Designing a minibinder for a phBC6A51-type homeodomain protein

The target is a homeodomain phBC6A51-type domain-containing protein from Eubacteriales, and the sequence used may be just one domain of it.

Target sequence: MEIEKIAGLTVKQSAFLMEYARTDNLSQACRVAGINRTTGYNYLKNDDFQYALEQMKTKIVNAAWTQLSSHLEVAVGKVIDILNDPKTSTNAKLRATELIFNYAARYADNRDILTRMERLEDSLNAK

The site is a long helical surface of mixed nonpolar and charged side chains, which a 75-residue minibinder meets with two helices.

Starting binder sequence: MSPAGREARAELKEFTESLIRHLDDLLAIARALLREARRNGGGDDDPDVQAARSLIAQIAAFRRENVRFYRRNFL

In silico complex, binder last:
Amino acid sequence: MEIEKIAGLTVKQSAFLMEYARTDNLSQACRVAGINRTTGYNYLKNDDFQYALEQMKTKIVNAAWTQLSSHLEVAVGKVIDILNDPKTSTNAKLRATELIFNYAARYADNRDILTRMERLEDSLNAK
Amino acid sequence: MSPAGREARAELKEFTESLIRHLDDLLAIARALLREARRNGGGDDDPDVQAARSLIAQIAAFRRENVRFYRRNFL
């Protein structure tokens, strides 16, 4: 996996940012980026870096939304196929529908990332 | 808003639209299953009828939540 350079950051800063955003693990992010823990810790205290971190978390969440949307589309299609199968019991069809619904419903917990990022942007711009 | 923030907002809008469409599909499926359970002779006490009614109510409520979220954030 290649580490992508993020605009305005060095390659090491970008690698640290990406790994920390993904894992929330300082030691791991420092290891992947090839920086010492003091440097990583100082990045986390920097307000501009915190802004970049929230942007990266939003990007990661957006990728997850795309993947979830694709999986949900396939799953719903399969339930429709099962609904049309007279050999599948009504109970089994209900269980399948309920599982897909519960999967979709759990997604809602991820929606507030955009709101948090917008609040951070507003706070930085208001100064 | 940053360019990354605008892109993320657009993707969330599109995902929410897609989610609402899929909830419409699931609601239609649950309603069809209620009809199937009743065709199989199920009365109000039948477990499949009760499960279908419960599922319809849950999907409809979650759909309403997502429509409100969509209106609040994108309209």
């Amino acid at each position: 996996m290649e580490i992508e350079k993020i605009a305005g950051l060095t390659v090491k800063q970008s690698a640290f940012l990406m790994e920390y955003a993904r894992t929330d693990n300082l030691s791991q992010a420092c290891r992947v980026a090839g920086i010492n823990r003091t440097t990583g810790y100082n990045y986390l205290k920097n307000d501009d870096f915190q802004y970049a971190l929230e942007q990266m978390k939003t990007k990661i969440v957006n990728a997850a939304w795309t993947q979830l949307s694709s999986h949900l589309e396939v799953a719903v299609g399969k339930v429709i196929d099962i609904l049309n199968d007279p050999k599948t019991s009504t109970n089994a069809k209900l269980r399948a529908t309920e599982l897909i619904f519960n999967y979709a419903a759990r997604y809602a917990d991820n929606r507030d990332i955009l709101t948090r990022m917008e609040r951070l942007e507003d706070s930085l711009n208001a100064k | 808003m940053s360019p990354a923030g605008r892109e993320a907002r657009a993707e969330l809008k599109e995902f929410t639209e897609s989610l609402i469409r899929h909830l419409d599909d699931l609601l239609a499926i649950a309603r069809a299953l209620l009809r199937e359970a009743r065709r199989n002779g199920g009365g109000d006490d039948d477990p499949d009828v009760q499960a279908a009614r419960s599922l319809i109510a849950q999907i409809a409520a979650f759909r309403r939540e997502n429509v409100r979220f969509y209106r609040r954030n994108f309209l």

All structures and binding outcomes here are predicted, not measured. Each trial alters the binder and is compared with the working design, the best so far.

What happens with Arg9→Leu + Glu36→Tyr? Predicted affinity is far lower. In the first helix, Glu36 hydrogen-bonds to target Thr90 and forms a salt bridge with Lys93, while Arg9 only grazes target Glu118. The variant has no reliable pose, so neither substitution can be singled out.

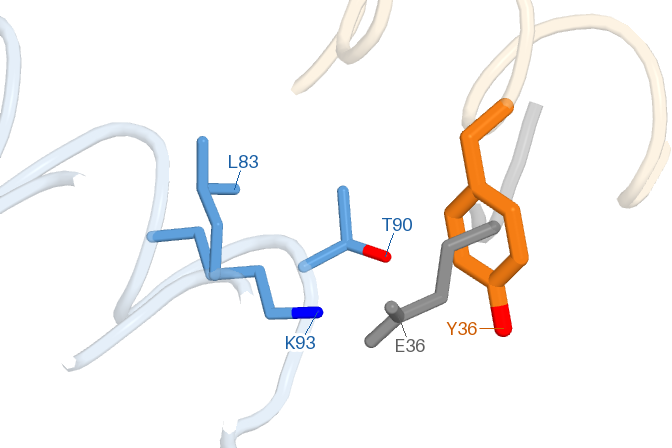
Glu36→Tyr near target Leu83, Thr90 and Lys93, with the old side chain gray, the new one orange and target residues blue. These views use one predicted model apiece and draw its polar contacts as dashes; the description keeps to bonds found in a majority of the models.

How does Ser2→Ile + Leu12→Tyr fare? Predicted affinity is about the same, and the starting design stays. Isoleucine gives up the hydrogen bonds from the binder's opening loop to target Gln55 and Glu121. In the first helix, Tyr12 keeps target Trp65 but trades Arg111 and Leu114 for Val61 and Met117.

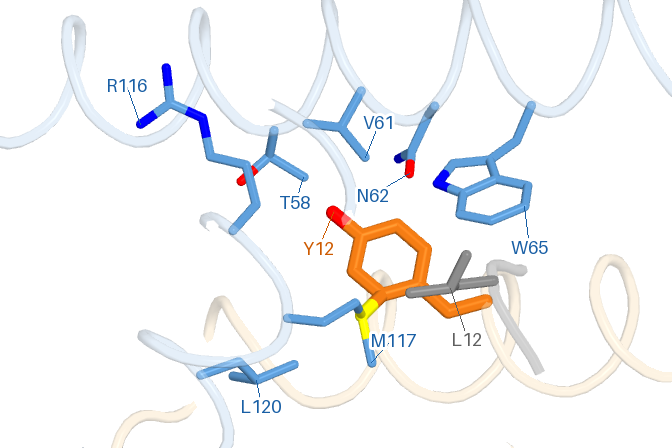
Leu12→Tyr with target Val61, Trp65 and Met117.

What about Leu12→Ile + Phe62→Ser? The calculation has no real preference, so neither is kept. Ile12 loses target Trp65, and the small Ser62 in the second helix retains Phe101 but no longer reaches Ala105 or Ala108. A new hydrogen bond from binder Thr16 to target Arg111 may compensate.

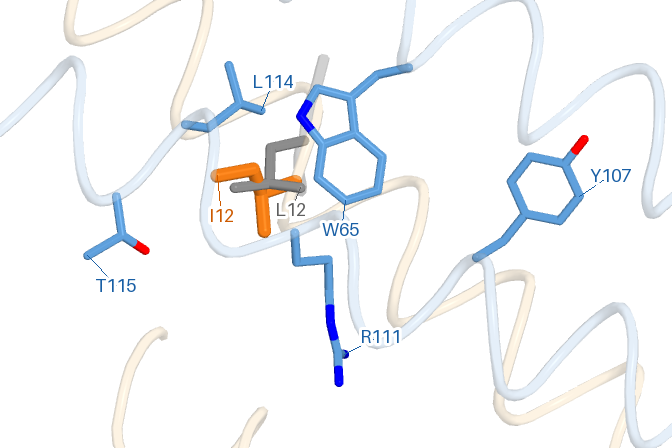
Leu12→Ile with target Trp65, Arg111 and Leu114.

Does His22→Leu + Glu65→Ser matter? Predicted binding hardly moves, and the working design stands. Midway along the first helix, nonpolar Leu22 keeps histidine's contact with target Leu72 and drops the charged Glu73. Binder position 65 has no lasting contact in either form.

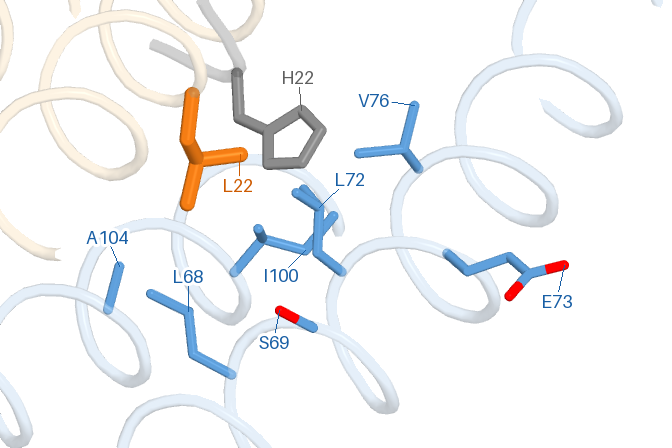
His22→Leu with target Leu72, Glu73 and Val76.

What follows from Glu11→Gly + Ile29→Val? Predicted affinity is higher, and this becomes the working design. Gly11 only brushes target Asn62, against which the glutamate rested. Val29 loses target Ile80 but remains on the nonpolar patch around Val79 and Leu83. Binder Glu7 now meets target Thr58, and binder Ala32 meets Leu83, so the smaller side chains may let the first helix settle differently.

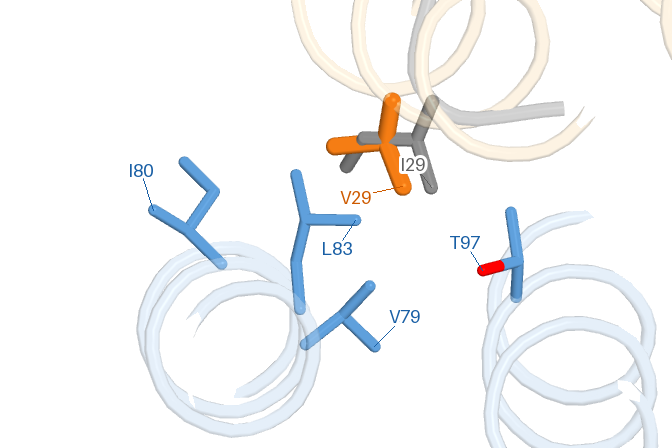
Ile29→Val with target Val79, Ile80, Leu83 and Thr97.

How is Glu7→Leu + Asp48→Tyr received? It is strongly disfavored by the calculation and is dropped. Glu7 lies against target Thr58, with a backbone hydrogen bond to Asn62, while Asp48 in the second helix sits against target Thr90, Asn91 and Leu94. Greasier side chains may suit these partly polar spots badly, but no dependable pose emerges to confirm it.

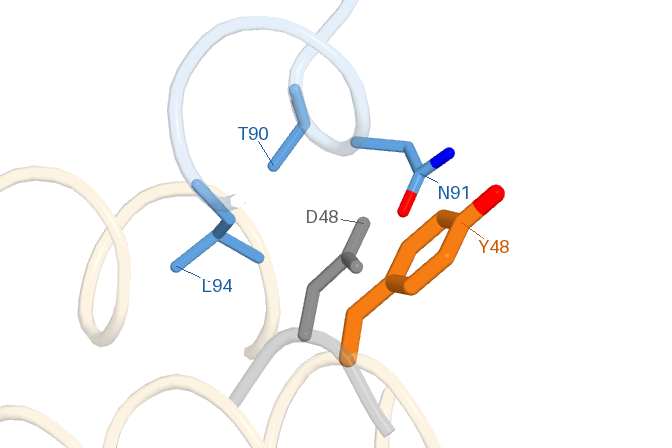
Asp48→Tyr with target Thr90, Asn91 and Leu94.

And Glu7→Asp + Glu36→Ala? This is a much poorer predicted binder and is discarded. The shorter Asp7 scarcely reaches target Thr58 and Asn62, and Ala36 can make neither the hydrogen bond to Thr90 nor the salt bridge to Lys93. Loosening both ends of the first helix together may be the cause.

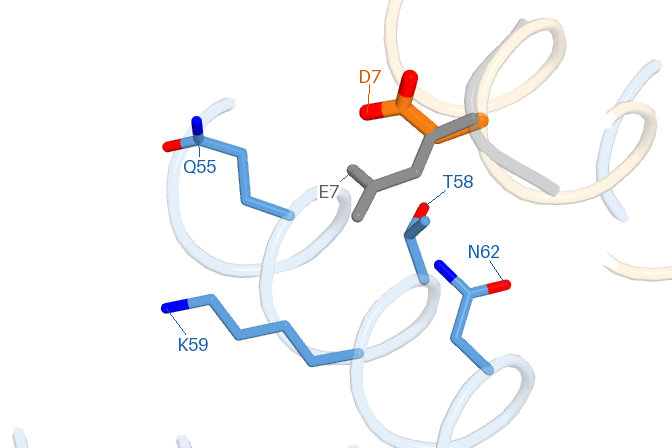
Glu7→Asp with target Thr58 and Asn62.

What does Phe15→Tyr + Asn40→Ala do? Predicted affinity is essentially unchanged, so neither is adopted. In the first helix, Tyr15 lies against target Trp65 and Leu68 as phenylalanine did. Ala40 forfeits a hydrogen bond to target Thr90, which appears dispensable.

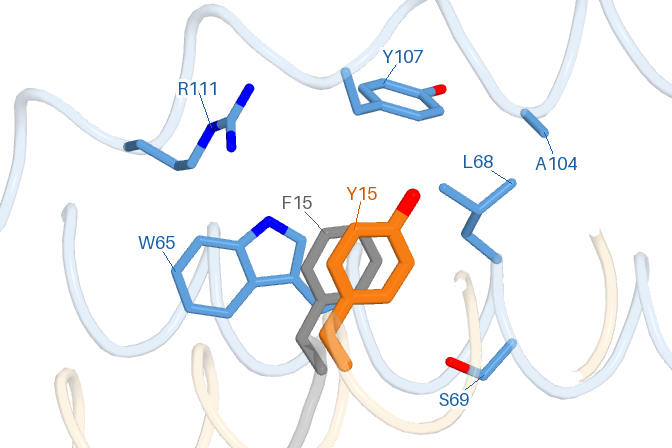
Phe15→Tyr with target Trp65 and Leu68.

Is Phe62→Tyr + Asn73→Phe any different? The calculation rates it level with the working design, which stays. Tyr62 keeps target Phe101 and Ala105 and hydrogen-bonds to the backbone of Ala108. Near the end of the second helix, Phe73 finds target Leu114. Added contacts need not improve a prediction.

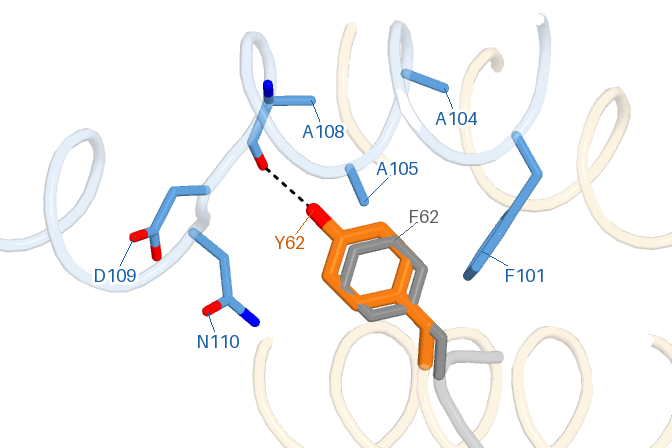
Phe62→Tyr with target Phe101, Ala105 and Ala108.

Where does Phe15→Tyr + Asp25→Ala land? It is an equivalent predicted binder and is not kept. Tyr15 again preserves the contacts with target Trp65 and Leu68, suggesting that the hydroxyl is tolerated. Ala25 nearly loses the aspartate's contact with target Val76, at no evident cost.

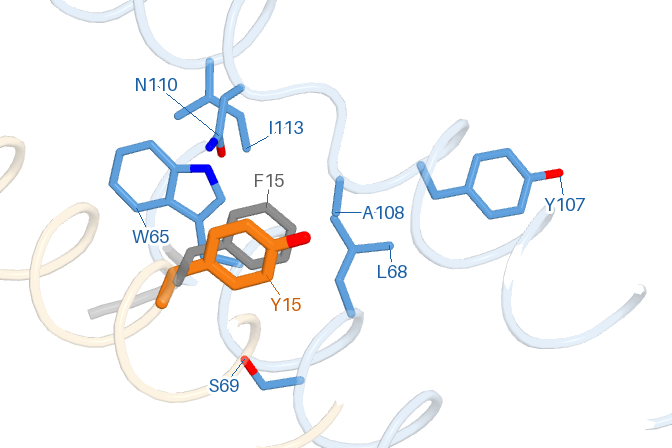
Phe15→Tyr with target Trp65, Leu68 and Tyr107.

What comes of Ala4→Ser + Asn66→Asp? Predicted affinity holds steady, and so does the working design. Early in the first helix, Ser4 keeps target Glu54 but loses Gln55. In the second, Asn66 only skims target Ala108, whereas Asp66 forms a salt bridge with Arg111. Such pairing may gain little because both charges must shed water.

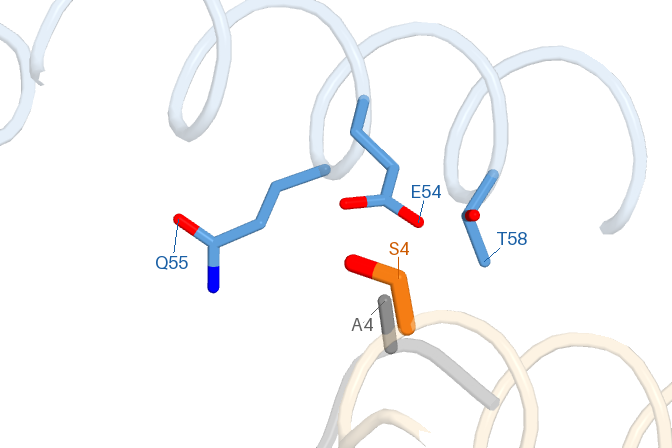
Ala4→Ser with target Glu54, Gln55 and Thr58.

How about Ala51→Trp + Asn66→Tyr? Predicted affinity is much lower, and the pair is rejected. The original second-helix residues lightly touch target Leu94 and Ala108 respectively, yet neither large ring finds a steady partner. Binder Glu7 also loses target Thr58, and binder Asp48 loses Asn91, so the added bulk may displace the binder.

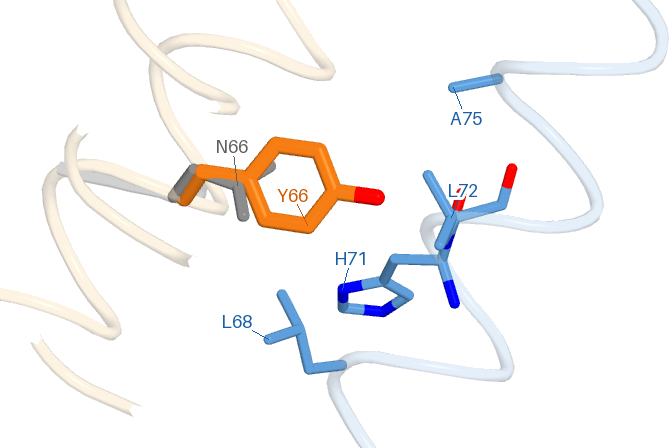
Asn66→Tyr, with the old binder laid onto the new pose, near target Leu68, His71, Leu72 and Ala75.

What is the effect of Arg9→Gln + His22→Asn? The calculation favors it, and both carry forward. Gln9 just reaches target Arg119, where arginine had no steady contact, and removing a positive charge there may ease repulsion. Asn22 keeps target Leu72 and exchanges Glu73 for Val76. Binder Leu12, Phe15 and Thr16 gain contacts with target Thr115, Tyr107 and Arg111 respectively. Either substitution could be responsible.

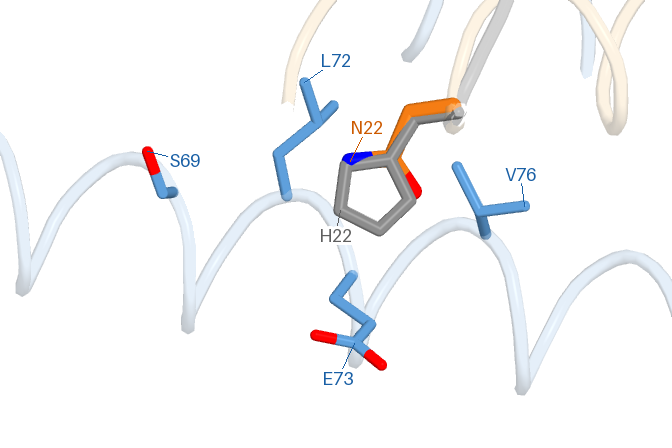
His22→Asn with target Leu72, Glu73 and Val76.

How does Phe15→Trp + Phe62→His compare? It is a poorer predicted binder and is set aside. Trp15 keeps target Trp65 and gains contacts, including a hydrogen bond to Asn110, but leaves Tyr107 and Arg111. Binder Leu12 loses its packing on target Arg111, and Thr16 its hydrogen bond. His62 loses target Ala108, though serine did so earlier without evident harm, which hints that the larger ring at position 15 is the problem.

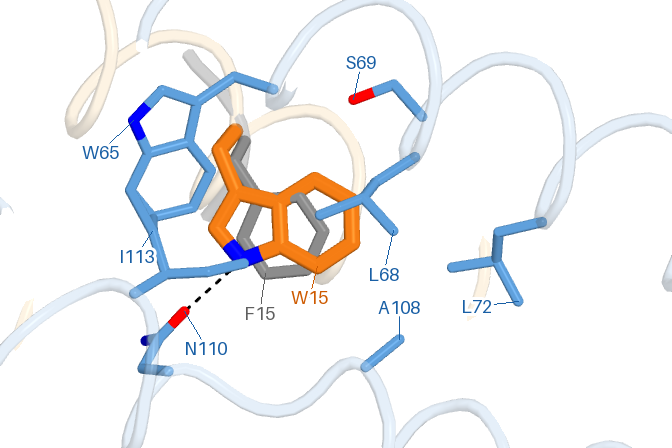
Phe15→Trp with target Trp65, Leu68, Ala108 and Asn110.

What of Ala8→Arg + Glu36→Asn? Predicted affinity is higher, giving a new working design. Where alanine made only glancing contact, the long Arg8 hydrogen-bonds to target Thr58 and forms a salt bridge with Glu118. Asn36 gives up target Thr90 and Lys93 and just brushes Leu83. Arginine plausibly supplies the gain, though it is not tested alone, and the salt bridge to Lys93 is not essential in this setting.

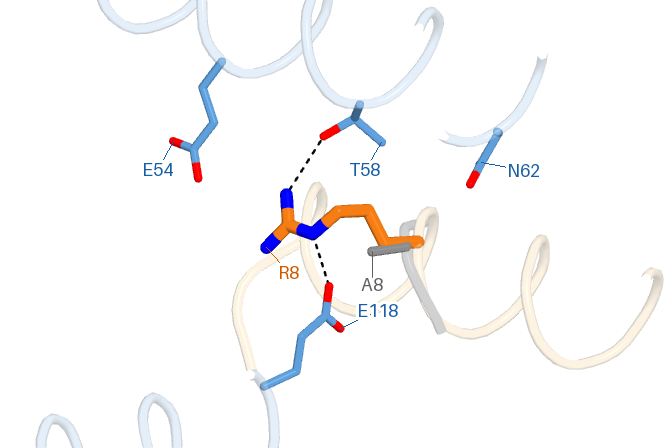
Ala8→Arg with target Thr58, Asn62 and Glu118.

What happens with Ser2→Tyr + Arg8→Trp? The calculation strongly disfavors it, and neither is kept. Tyr2 loses serine's faint contact with target Glu54. Trp8 still rests on target Glu118 but has no charge to pair with it, and both it and binder Glu7 lose target Thr58. This fits a role for arginine's charge and reach, although Tyr2 may contribute.

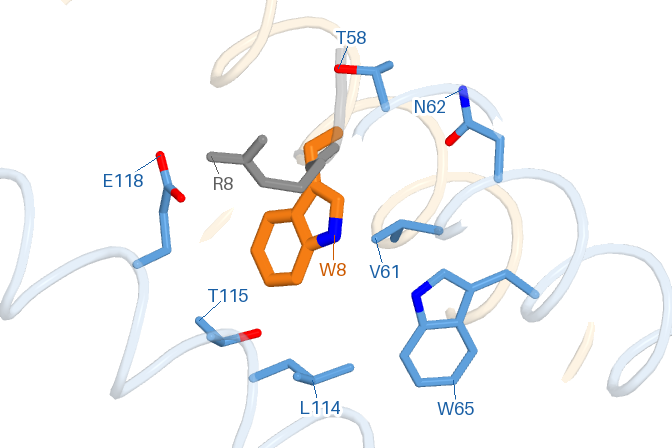
Arg8→Trp with target Thr58, Trp65 and Glu118.

The best design carries Ala8→Arg + Arg9→Gln + Glu11→Gly + His22→Asn + Ile29→Val + Glu36→Asn. It is a far better predicted binder than the start, with a confidently modelled interface.

Final binder sequence: MSPAGRERQAGLKEFTESLIRNLDDLLAVARALLRNARRNGGGDDDPDVQAARSLIAQIAAFRRENVRFYRRNFL

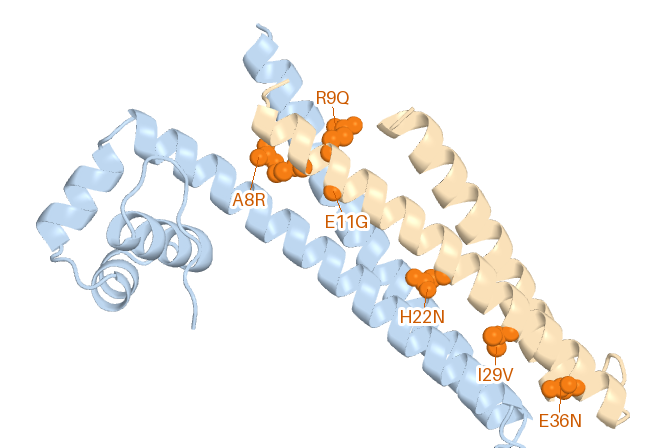
The whole final complex, target pale blue and binder pale orange, with side chains that differ from the start as orange spheres.

The predictions favor a long nonpolar face with polar contacts at its end. Binder Leu23, Leu26, Ile59 and Phe62 gather around target Phe101, while Val29 and Leu33 cover Leu83 and Leu55 meets Thr97. Apart from positions 29 and 62, these go untested, and 62 also tolerates serine or tyrosine. Binder Leu12 and Phe15 lie against target Trp65 and Arg111, with Thr16 hydrogen-bonding to the latter. Position 12 accepts other hydrophobic side chains, and position 15 suits phenylalanine or tyrosine.

The calculation also favors arginine at binder position 8, spanning target Thr58 and Glu118, with glutamate kept at 7, compact residues at 11, 22 and 29, and neutral amides at 9 and 36. Disfavored designs carry tryptophan at 8, 15 or 51, tyrosine at 2, 36, 48 or 66, or a replacement for Glu7, so these are best avoided. Because the substitutions come in pairs, each preference remains an inference.